# Fitting a minibinder to a bacteriophage protein

The binder covers a surface built largely from strands and loops, where aromatic and aliphatic side chains lie beside arginines and an aspartate. That surface belongs to our target, a bacteriophage protein, or possibly one domain of it.

Target sequence: MNEITTMPELEACGWFVRTKRTDVDPSGLLVADCSAANDRGSMLATLFAASPNMAEILEIVAADADAGTIMLTSGVRLAIDAALIKAGRKKAPEPVRHFTINGGV

Starting binder, 80 residues: SAFPAYMAGARSPSQLAFYVFSFLESPEIDGLSEDQIIDILAVAARRNRAVFLRTMKRYGELNGFEGAPSLAEKVARRAQ

Predicted starting complex, target first:
């Protein structure tokens, strides 16, 4: 269990990304304004609104691979890890020099 | 409708535009008369006429709403 799944559900609203509307919040909360992308703004808002769902699926796939429930090629697994690192949902590997302080060994 | 209060309280041009767009997308609009829609949107137009007009134009283009310019004109007139 981690804070990754605490984000409210997101939706696209034109070129805006918002939290899902509710009875007590019928407009939702504005999360992002993609209007600067002109004609591409609504497509980007749609993609961004789906991004938490995509990240969650990638995390599930990676976890199933670790458990041996599914098989991934090493190339696909590296791509999943890189995407999750880029999204800030996984820590990047630390450089090896961490344990070579002073000597560079 | 909660939207007049949202529009009146918007803290930025982006938030005002968002509330206009969100209202136009809202299912509640199906139960409103044209006059009621104009009155709600006029709140946004009074707050920032340029933002309102740009938002109506973009909304109309995105959704193929040919009536957007006419509605925007009626709202701008009511807002004066």
């Amino acid at each position: 269990m981690n804070e990754i799944t605490t984000m409210p559900e997101l939706e696209a609203c034109g070129w805006f990304v918002r939290t899902k509307r509710t009875d007590v919040d019928p407009s939702g909360l504005l999360v992002a304004d993609c209007s600067a992308a002109n004609d591409r703004g609504s497509m980007l808002a749609t993609l961004f609104a789906a991004s938490p769902n995509m990240a969650e699926i990638l995390e599930i796939v990676a976890a199933d691979a670790d458990a041996g429930t599914i098989m991934l090629t090493s190339g696909v697994r590296l791509a999943i890890d890189a995407a999750l690192i880029k999204a800030g949902r996984k820590k990047a590997p630390e450089p090896v020099r961490h344990f070579t302080i002073n000597g560079g060994v | 409708s909660a939207f007049p209060a949202y529009m009146a309280g918007a803290r930025s041009p982006s938030q005002l535009a968002f509330y206009v767009f969100s209202f136009l997308e809202s299912p509640e609009i199906d139960g409103l008369s044209e006059d009621q829609i104009i009155d709600i949107l006029a709140v946004a137009a009074r707050r920032n006429r340029a933002v309102f007009l740009r938002t109506m134009k973009r909304y109309g283009e995105l959704n193929g709403f040919e009536g957007a310019p006419s509605l925007a004109e009626k709202v701008a007139r009511r807002a004066q």

All structures and binding effects here are computed predictions, not experimental findings.

At the start, the binder's second helix lies across the target's Cys13, Phe16, Arg18 and Leu30. Its first helix meets the target loop at Pro26 and Ser27, and its fifth reaches the target's Trp15. Each candidate is made from the best design so far, the incumbent, and compared with it.

## 1. Ser22His

Q: If you tried Ser22His in the binder, what outcome for binding would you anticipate?

A: A steep predicted decline. Ser22, on the binder's second helix, hydrogen-bonds to the target's Arg18, Arg21 and the backbone of Ser27. With histidine there, the binder cannot be placed reliably on the target. The ring is probably too bulky for this polar niche.

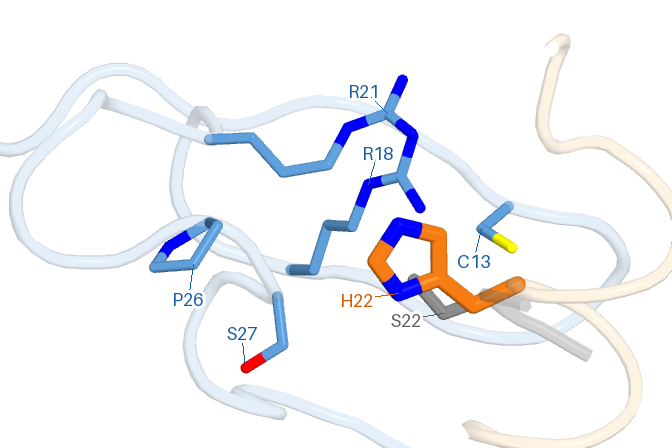
Ser22His is shown with the old side chain in gray, the new one in orange, and target Cys13, Arg18, Arg21, Pro26 and Ser27 in blue. In every panel, a dashed line is a polar contact in that particular model; the description keeps to bonds found in a majority of the models.

## 2. Phe18Ile

Q: How would you describe the impact of Phe18Ile on binding?

A: Strongly negative, the prediction says. Phe18, also on the binder's second helix, nestles against the target's Phe16, Arg18, Gly28, Leu29 and Leu30. Isoleucine leaves no dependable binding arrangement. It is still hydrophobic, which suggests that this patch needs the reach and flat face of the ring.

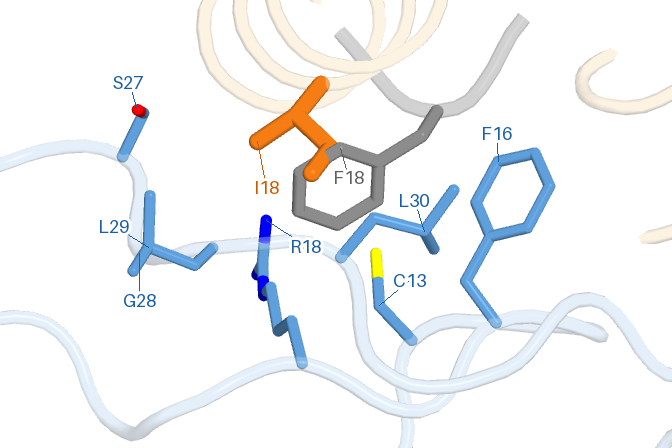
Phe18Ile is shown among target residues including Phe16, Arg18, Gly28, Leu29 and Leu30.

## 3. Phe18Ile/Leu62Thr

Q: Does Phe18Ile/Leu62Thr compromise recognition of the target?

A: Yes, predicted recognition is severely compromised. In the incumbent, Leu62 of the fifth helix rests against the target's Gly14, Trp15 and Ser42. This candidate has no trustworthy fit, but Phe18Ile does that much damage alone, so we learn little about the threonine.

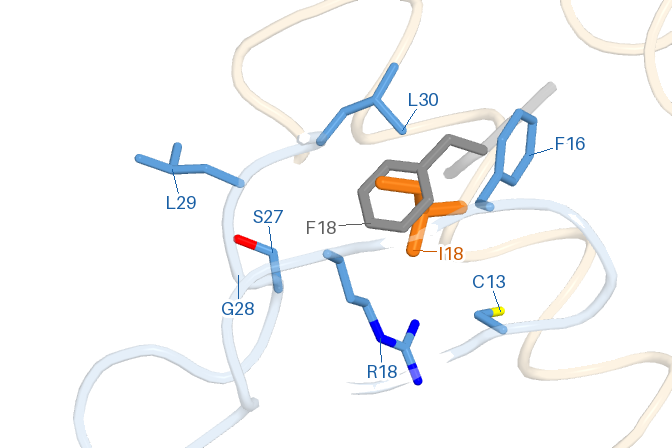
The Phe18Ile change appears with target residues including Cys13, Phe16, Arg18 and Leu30.

## 4. Gln15Glu/Phe21Leu

Q: Does Gln15Glu/Phe21Leu confer improved recognition of the target?

A: Yes, modelled recognition improves, and this candidate becomes the incumbent. Both changes lie on the binder's second helix. Leucine keeps the phenylalanine's contacts with the target's Cys13, Trp15 and Phe16 while giving up Gly14, and binder Ala17 now meets target Phe16. Binder position 15 only grazes target Leu30, before and after. A smaller residue at 21 may let the helix settle closer, though we cannot credit either change separately.

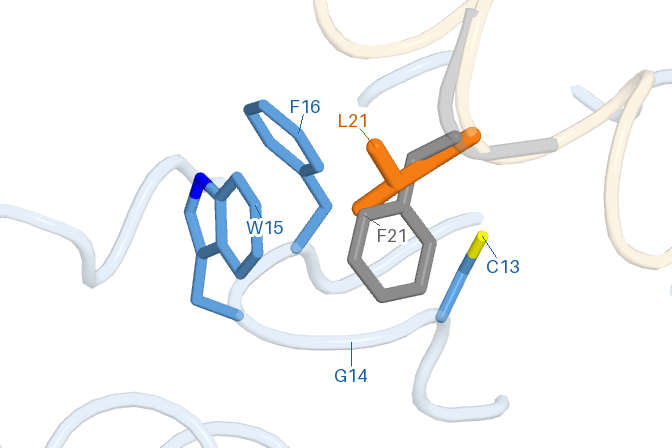
Phe21Leu is shown beside target Cys13, Gly14, Trp15 and Phe16.

## 5. Pro13Glu

Q: Would Pro13Glu be considered an affinity-maturing change?

A: Yes, it matures predicted affinity, and it is carried forward. Neither proline nor glutamate makes lasting contact with the target from this spot early in the binder's second helix, so the contacts do not explain the gain. An effect on helix geometry or overall charge is possible.

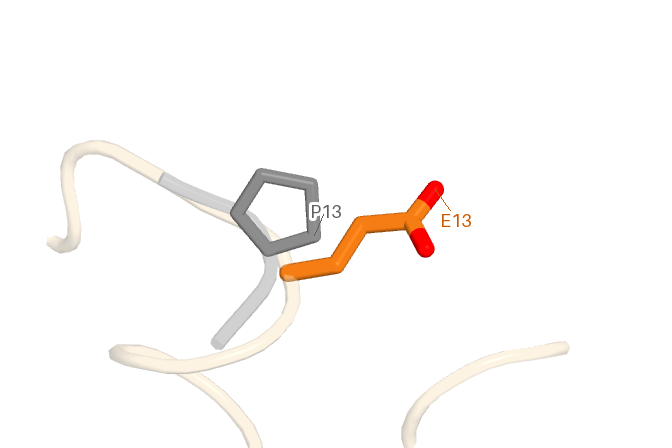
Pro13Glu is shown with no target residue near enough to draw.

## 6. Leu21Val

Q: What's the binding verdict on Leu21Val?

A: Favorable: stronger predicted binding, and a new incumbent. Valine touches the same target residues as leucine, namely Cys13, Trp15 and Phe16. Elsewhere, binder Pro27 gains contact with target Arg21, and binder Tyr59 with target Trp15. We can infer that a compact hydrophobic side chain covers this patch while letting other parts of the binder draw in.

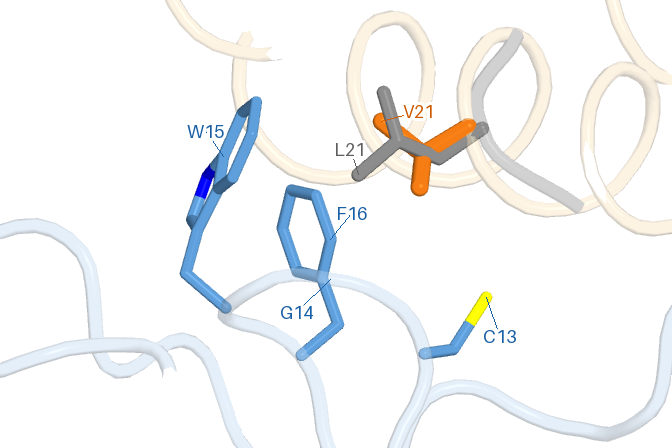
Leu21Val is shown against target Cys13, Gly14, Trp15 and Phe16.

## 7. Ser22Ala

Q: If you tried Ser22Ala, what would you anticipate for binding?

A: Essentially no predicted change, so the incumbent stays. Its serine hydrogen-bonds to the target's Arg21 and Ser27, whereas alanine only brushes target Cys13, Arg18 and Ser27. Binder Pro27 also loses its contact with target Arg21. Set beside the histidine result, this suggests that smallness matters more here than hydrogen bonding.

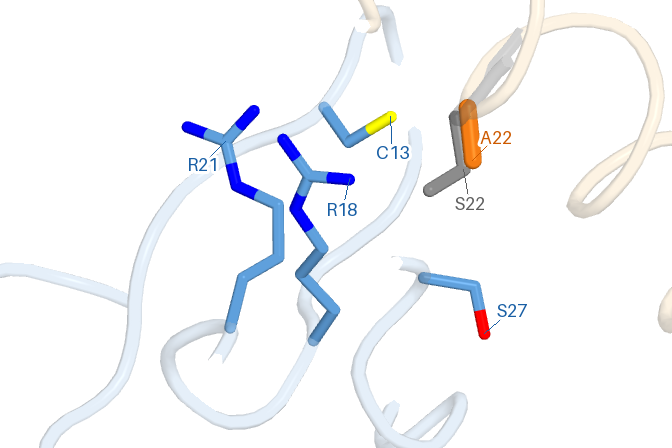
Ser22Ala is shown with target Cys13, Arg18, Arg21 and Ser27.

## 8. Ser70Asp

Q: How would you describe the impact of Ser70Asp on binding?

A: Negligible, by the prediction, and the serine is retained. Position 70 lies on the binder's sixth helix, where neither side chain consistently reaches the target. An added negative charge away from the interface appears to be tolerated without helping.

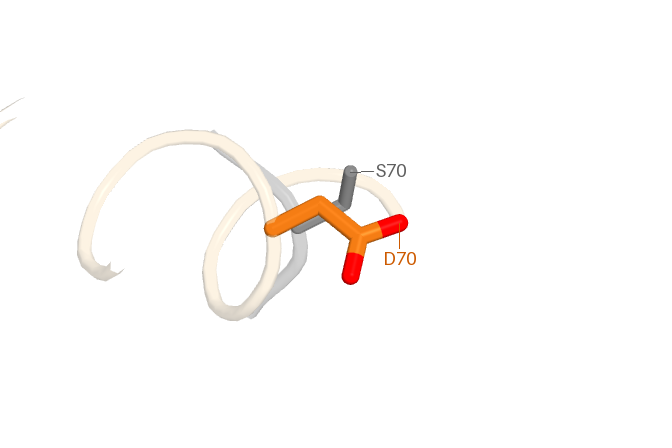
Ser70Asp is shown with no target residue within drawing range.

## 9. Phe18Val/Ser22Arg

Q: Does Phe18Val/Ser22Arg compromise recognition of the target?

A: Yes, computed recognition suffers badly. Valine replaces the ring that lies against the target's Phe16 and Leu30, while a long arginine replaces the serine bonded to target Arg21 and Ser27. No credible complex emerges. Lost packing, crowding and repulsion from the target's arginines are all plausible, but the pair does not separate them.

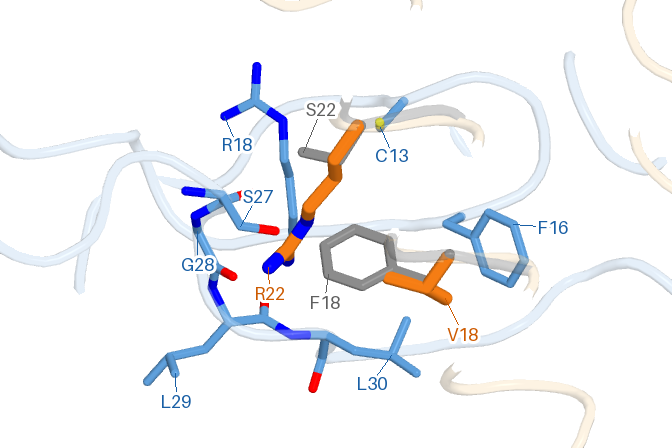
Phe18Val/Ser22Arg is laid onto the earlier design's pose, near target residues including Phe16, Arg18, Ser27 and Leu30.

## 10. Ala17Met/Phe18His

Q: Does Ala17Met/Phe18His confer improved recognition of the target?

A: No, predicted recognition worsens greatly. The incumbent's Ala17 and Phe18 both lean on target Phe16, and with both replaced the binder's placement becomes uncertain. Histidine is aromatic, but may be too small and polar to stand in for phenylalanine. Methionine may also crowd the space that alanine fits, so either could be responsible.

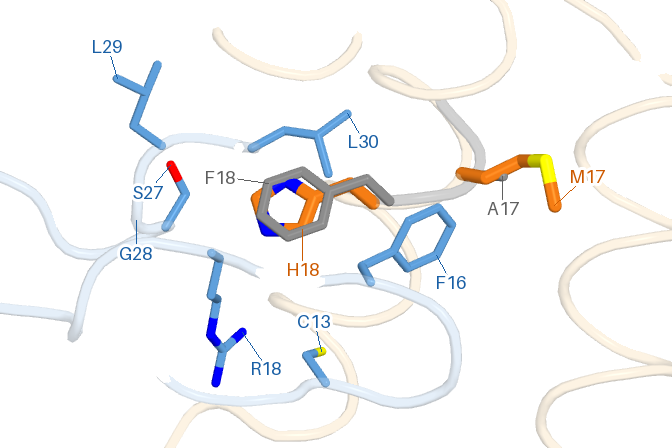
Ala17Met/Phe18His is shown with target residues including Phe16, Arg18, Leu29 and Leu30.

## 11. Thr55Ile

Q: Would Thr55Ile count as an affinity-maturing change?

A: No, it sharply erodes predicted affinity. Thr55, on the binder's fifth helix, sits against target Trp15, and isoleucine does too. The losses come elsewhere: the binder's Ala17, Val21 and Pro27 part from the target's Phe16, Trp15 and Arg21, respectively. The larger side chain may act as a wedge, showing how added hydrophobic bulk at one spot can cost packing across an interface.

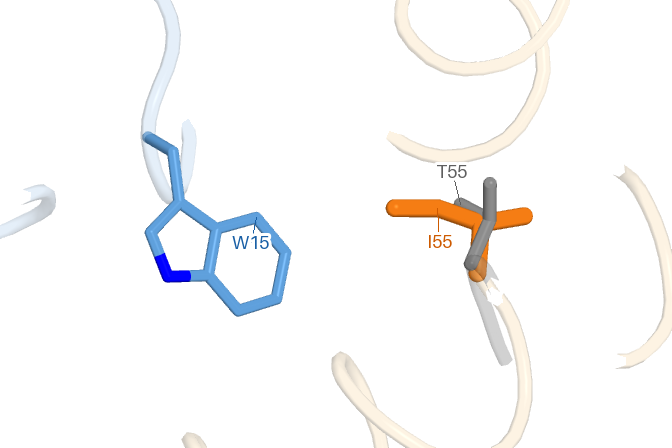
Thr55Ile is shown next to target Trp15.

## 12. Phe18Ser/Val21Ser

Q: What's the binding verdict on Phe18Ser/Val21Ser?

A: Unfavorable: far weaker binding is expected. In the incumbent, both side chains flank target Phe16, with the phenylalanine extending to target Leu30 and the valine to target Cys13 and Trp15. The candidate finds no convincing seat, presumably because small polar serines cannot cover this hydrophobic surface. Every other replacement of binder Phe18 also fares badly, so the share due to Val21Ser is unknown.

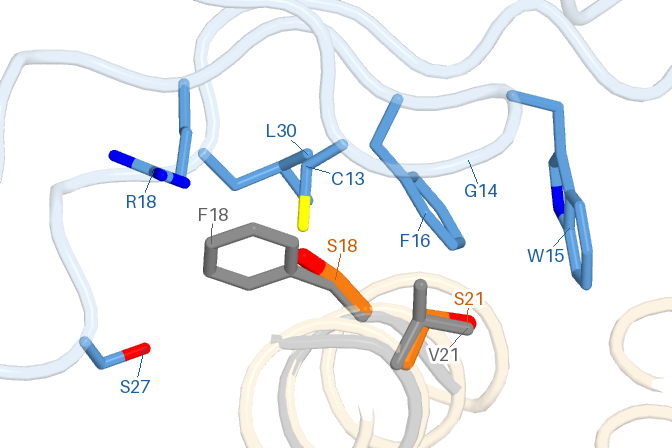
Phe18Ser/Val21Ser is overlaid on the earlier design's pose, with target residues including Cys13, Trp15, Phe16, Arg18 and Leu30.

## 13. Phe3Ala

Q: If you tried Phe3Ala in the binder, what outcome would you anticipate?

A: A decline in modelled binding. From the binder's first helix, Phe3 lies against the target's Pro26 and Ser27. Alanine keeps no regular contact, and binder Pro27 slips from target Arg21 as well. Aromatic rings often stack well on proline, so this ring probably helps hold the target loop.

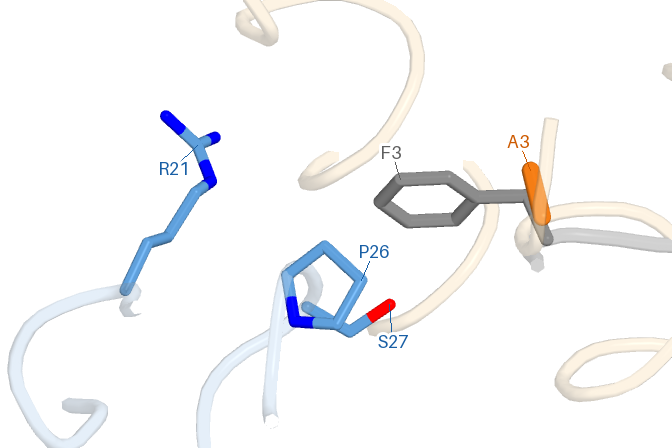
Phe3Ala is shown near target Arg21, Pro26 and Ser27.

## 14. Pro27Glu

Q: How would you describe the impact of Pro27Glu on binding?

A: Negative, according to the prediction. Pro27, on the binder's third helix, presses against target Arg21. You might expect glutamate to form a salt bridge there, but it makes only glancing contact. Ser22Ala loses the same packing at no evident cost, so the penalty may come from removing proline's backbone rigidity or from glutamate's own poor fit.

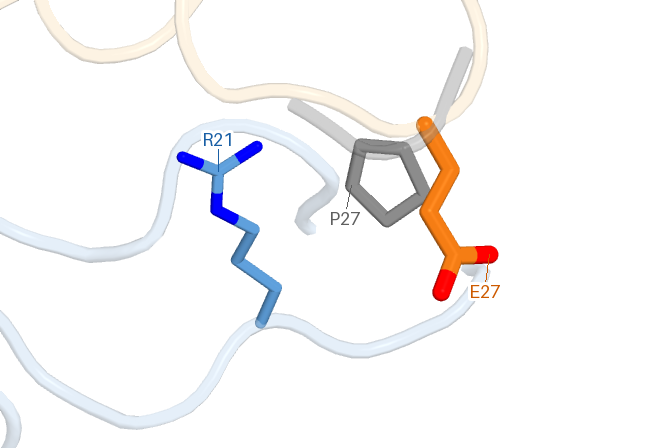
Pro27Glu is shown beside target Arg21.

## 15. Tyr6Leu/Leu62Asp

Q: Does Tyr6Leu/Leu62Asp compromise recognition of the target?

A: Yes, predicted recognition is compromised. Binder Tyr6 covers the target's Pro26 and Ser27, whereas leucine merely skims Ser27. Binder Leu62 covers the target's Gly14, Trp15 and Ser42, whereas aspartate hardly reaches Trp15.

The binder's Phe18 and Ser22 gain packing against target Ser27, but its Phe3 loses target Pro26 and its Pro27 loses target Arg21. Both flanks seem to loosen, and a short charged group is an unlikely partner for tryptophan, although neither change is tested alone.

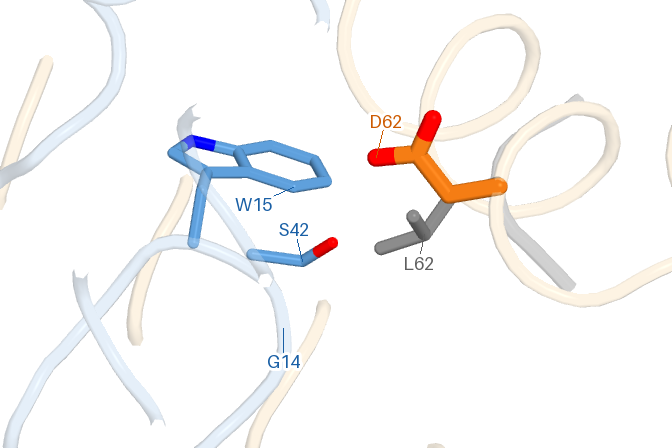
The Leu62Asp change is shown with target Gly14, Trp15 and Ser42.

## 16. Ser14Thr

Q: Does Ser14Thr confer improved recognition of the target?

A: No; computed recognition is about the same, and the incumbent stays. Ser14, on the binder's second helix, both touches and hydrogen-bonds to target Asp33. Threonine keeps the contact without the bond. Perhaps that bond contributes little, or the extra methyl group makes up for it.

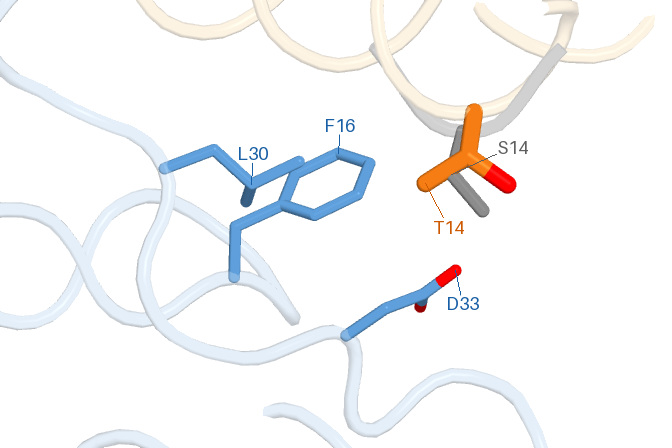
Ser14Thr is shown with target Phe16, Leu30 and Asp33.

## What this target wants

The best design overall is candidate 6, which carries Pro13Glu/Gln15Glu/Phe21Val relative to the start. It is predicted to bind far better than the starting design, with a confidently modelled interface.

Final sequence: SAFPAYMAGARSESELAFYVVSFLESPEIDGLSEDQIIDILAVAARRNRAVFLRTMKRYGELNGFEGAPSLAEKVARRAQ

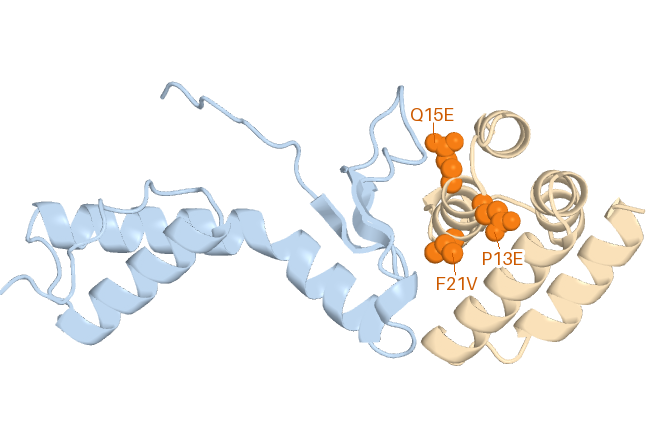
The whole final complex is shown with the target in pale blue, the binder in pale orange, and the side chains that differ from the start as orange spheres.

At the center, the predictions favor a binder helix with phenylalanine at 18, facing the target's Phe16, Arg18 and Gly28 through Leu30. Its neighbors do best when compact. Binder position 21 favors valine over leucine against the target's Cys13, Trp15 and Phe16, and position 22 accepts a small residue, either serine or alanine.

On the flanks, the predictions favor keeping the binder's aromatic Phe3 against target Pro26 and Ser27, its Pro27 beside target Arg21, and its modestly sized Thr55 on target Trp15, which binder Arg58 and Tyr59 also contact. The binder's aromatic Tyr6, small Ala17 and hydrophobic Leu62 look worth keeping too, though that evidence comes only from paired changes. Binder Glu13 is favored without a direct contact to explain it, while Glu15 is never assessed alone.

The predictions argue against replacing the binder's Phe18, adding bulk at its positions 22 or 55, trimming away its Phe3 ring, or swapping its Pro27 for glutamate simply because a target arginine lies nearby.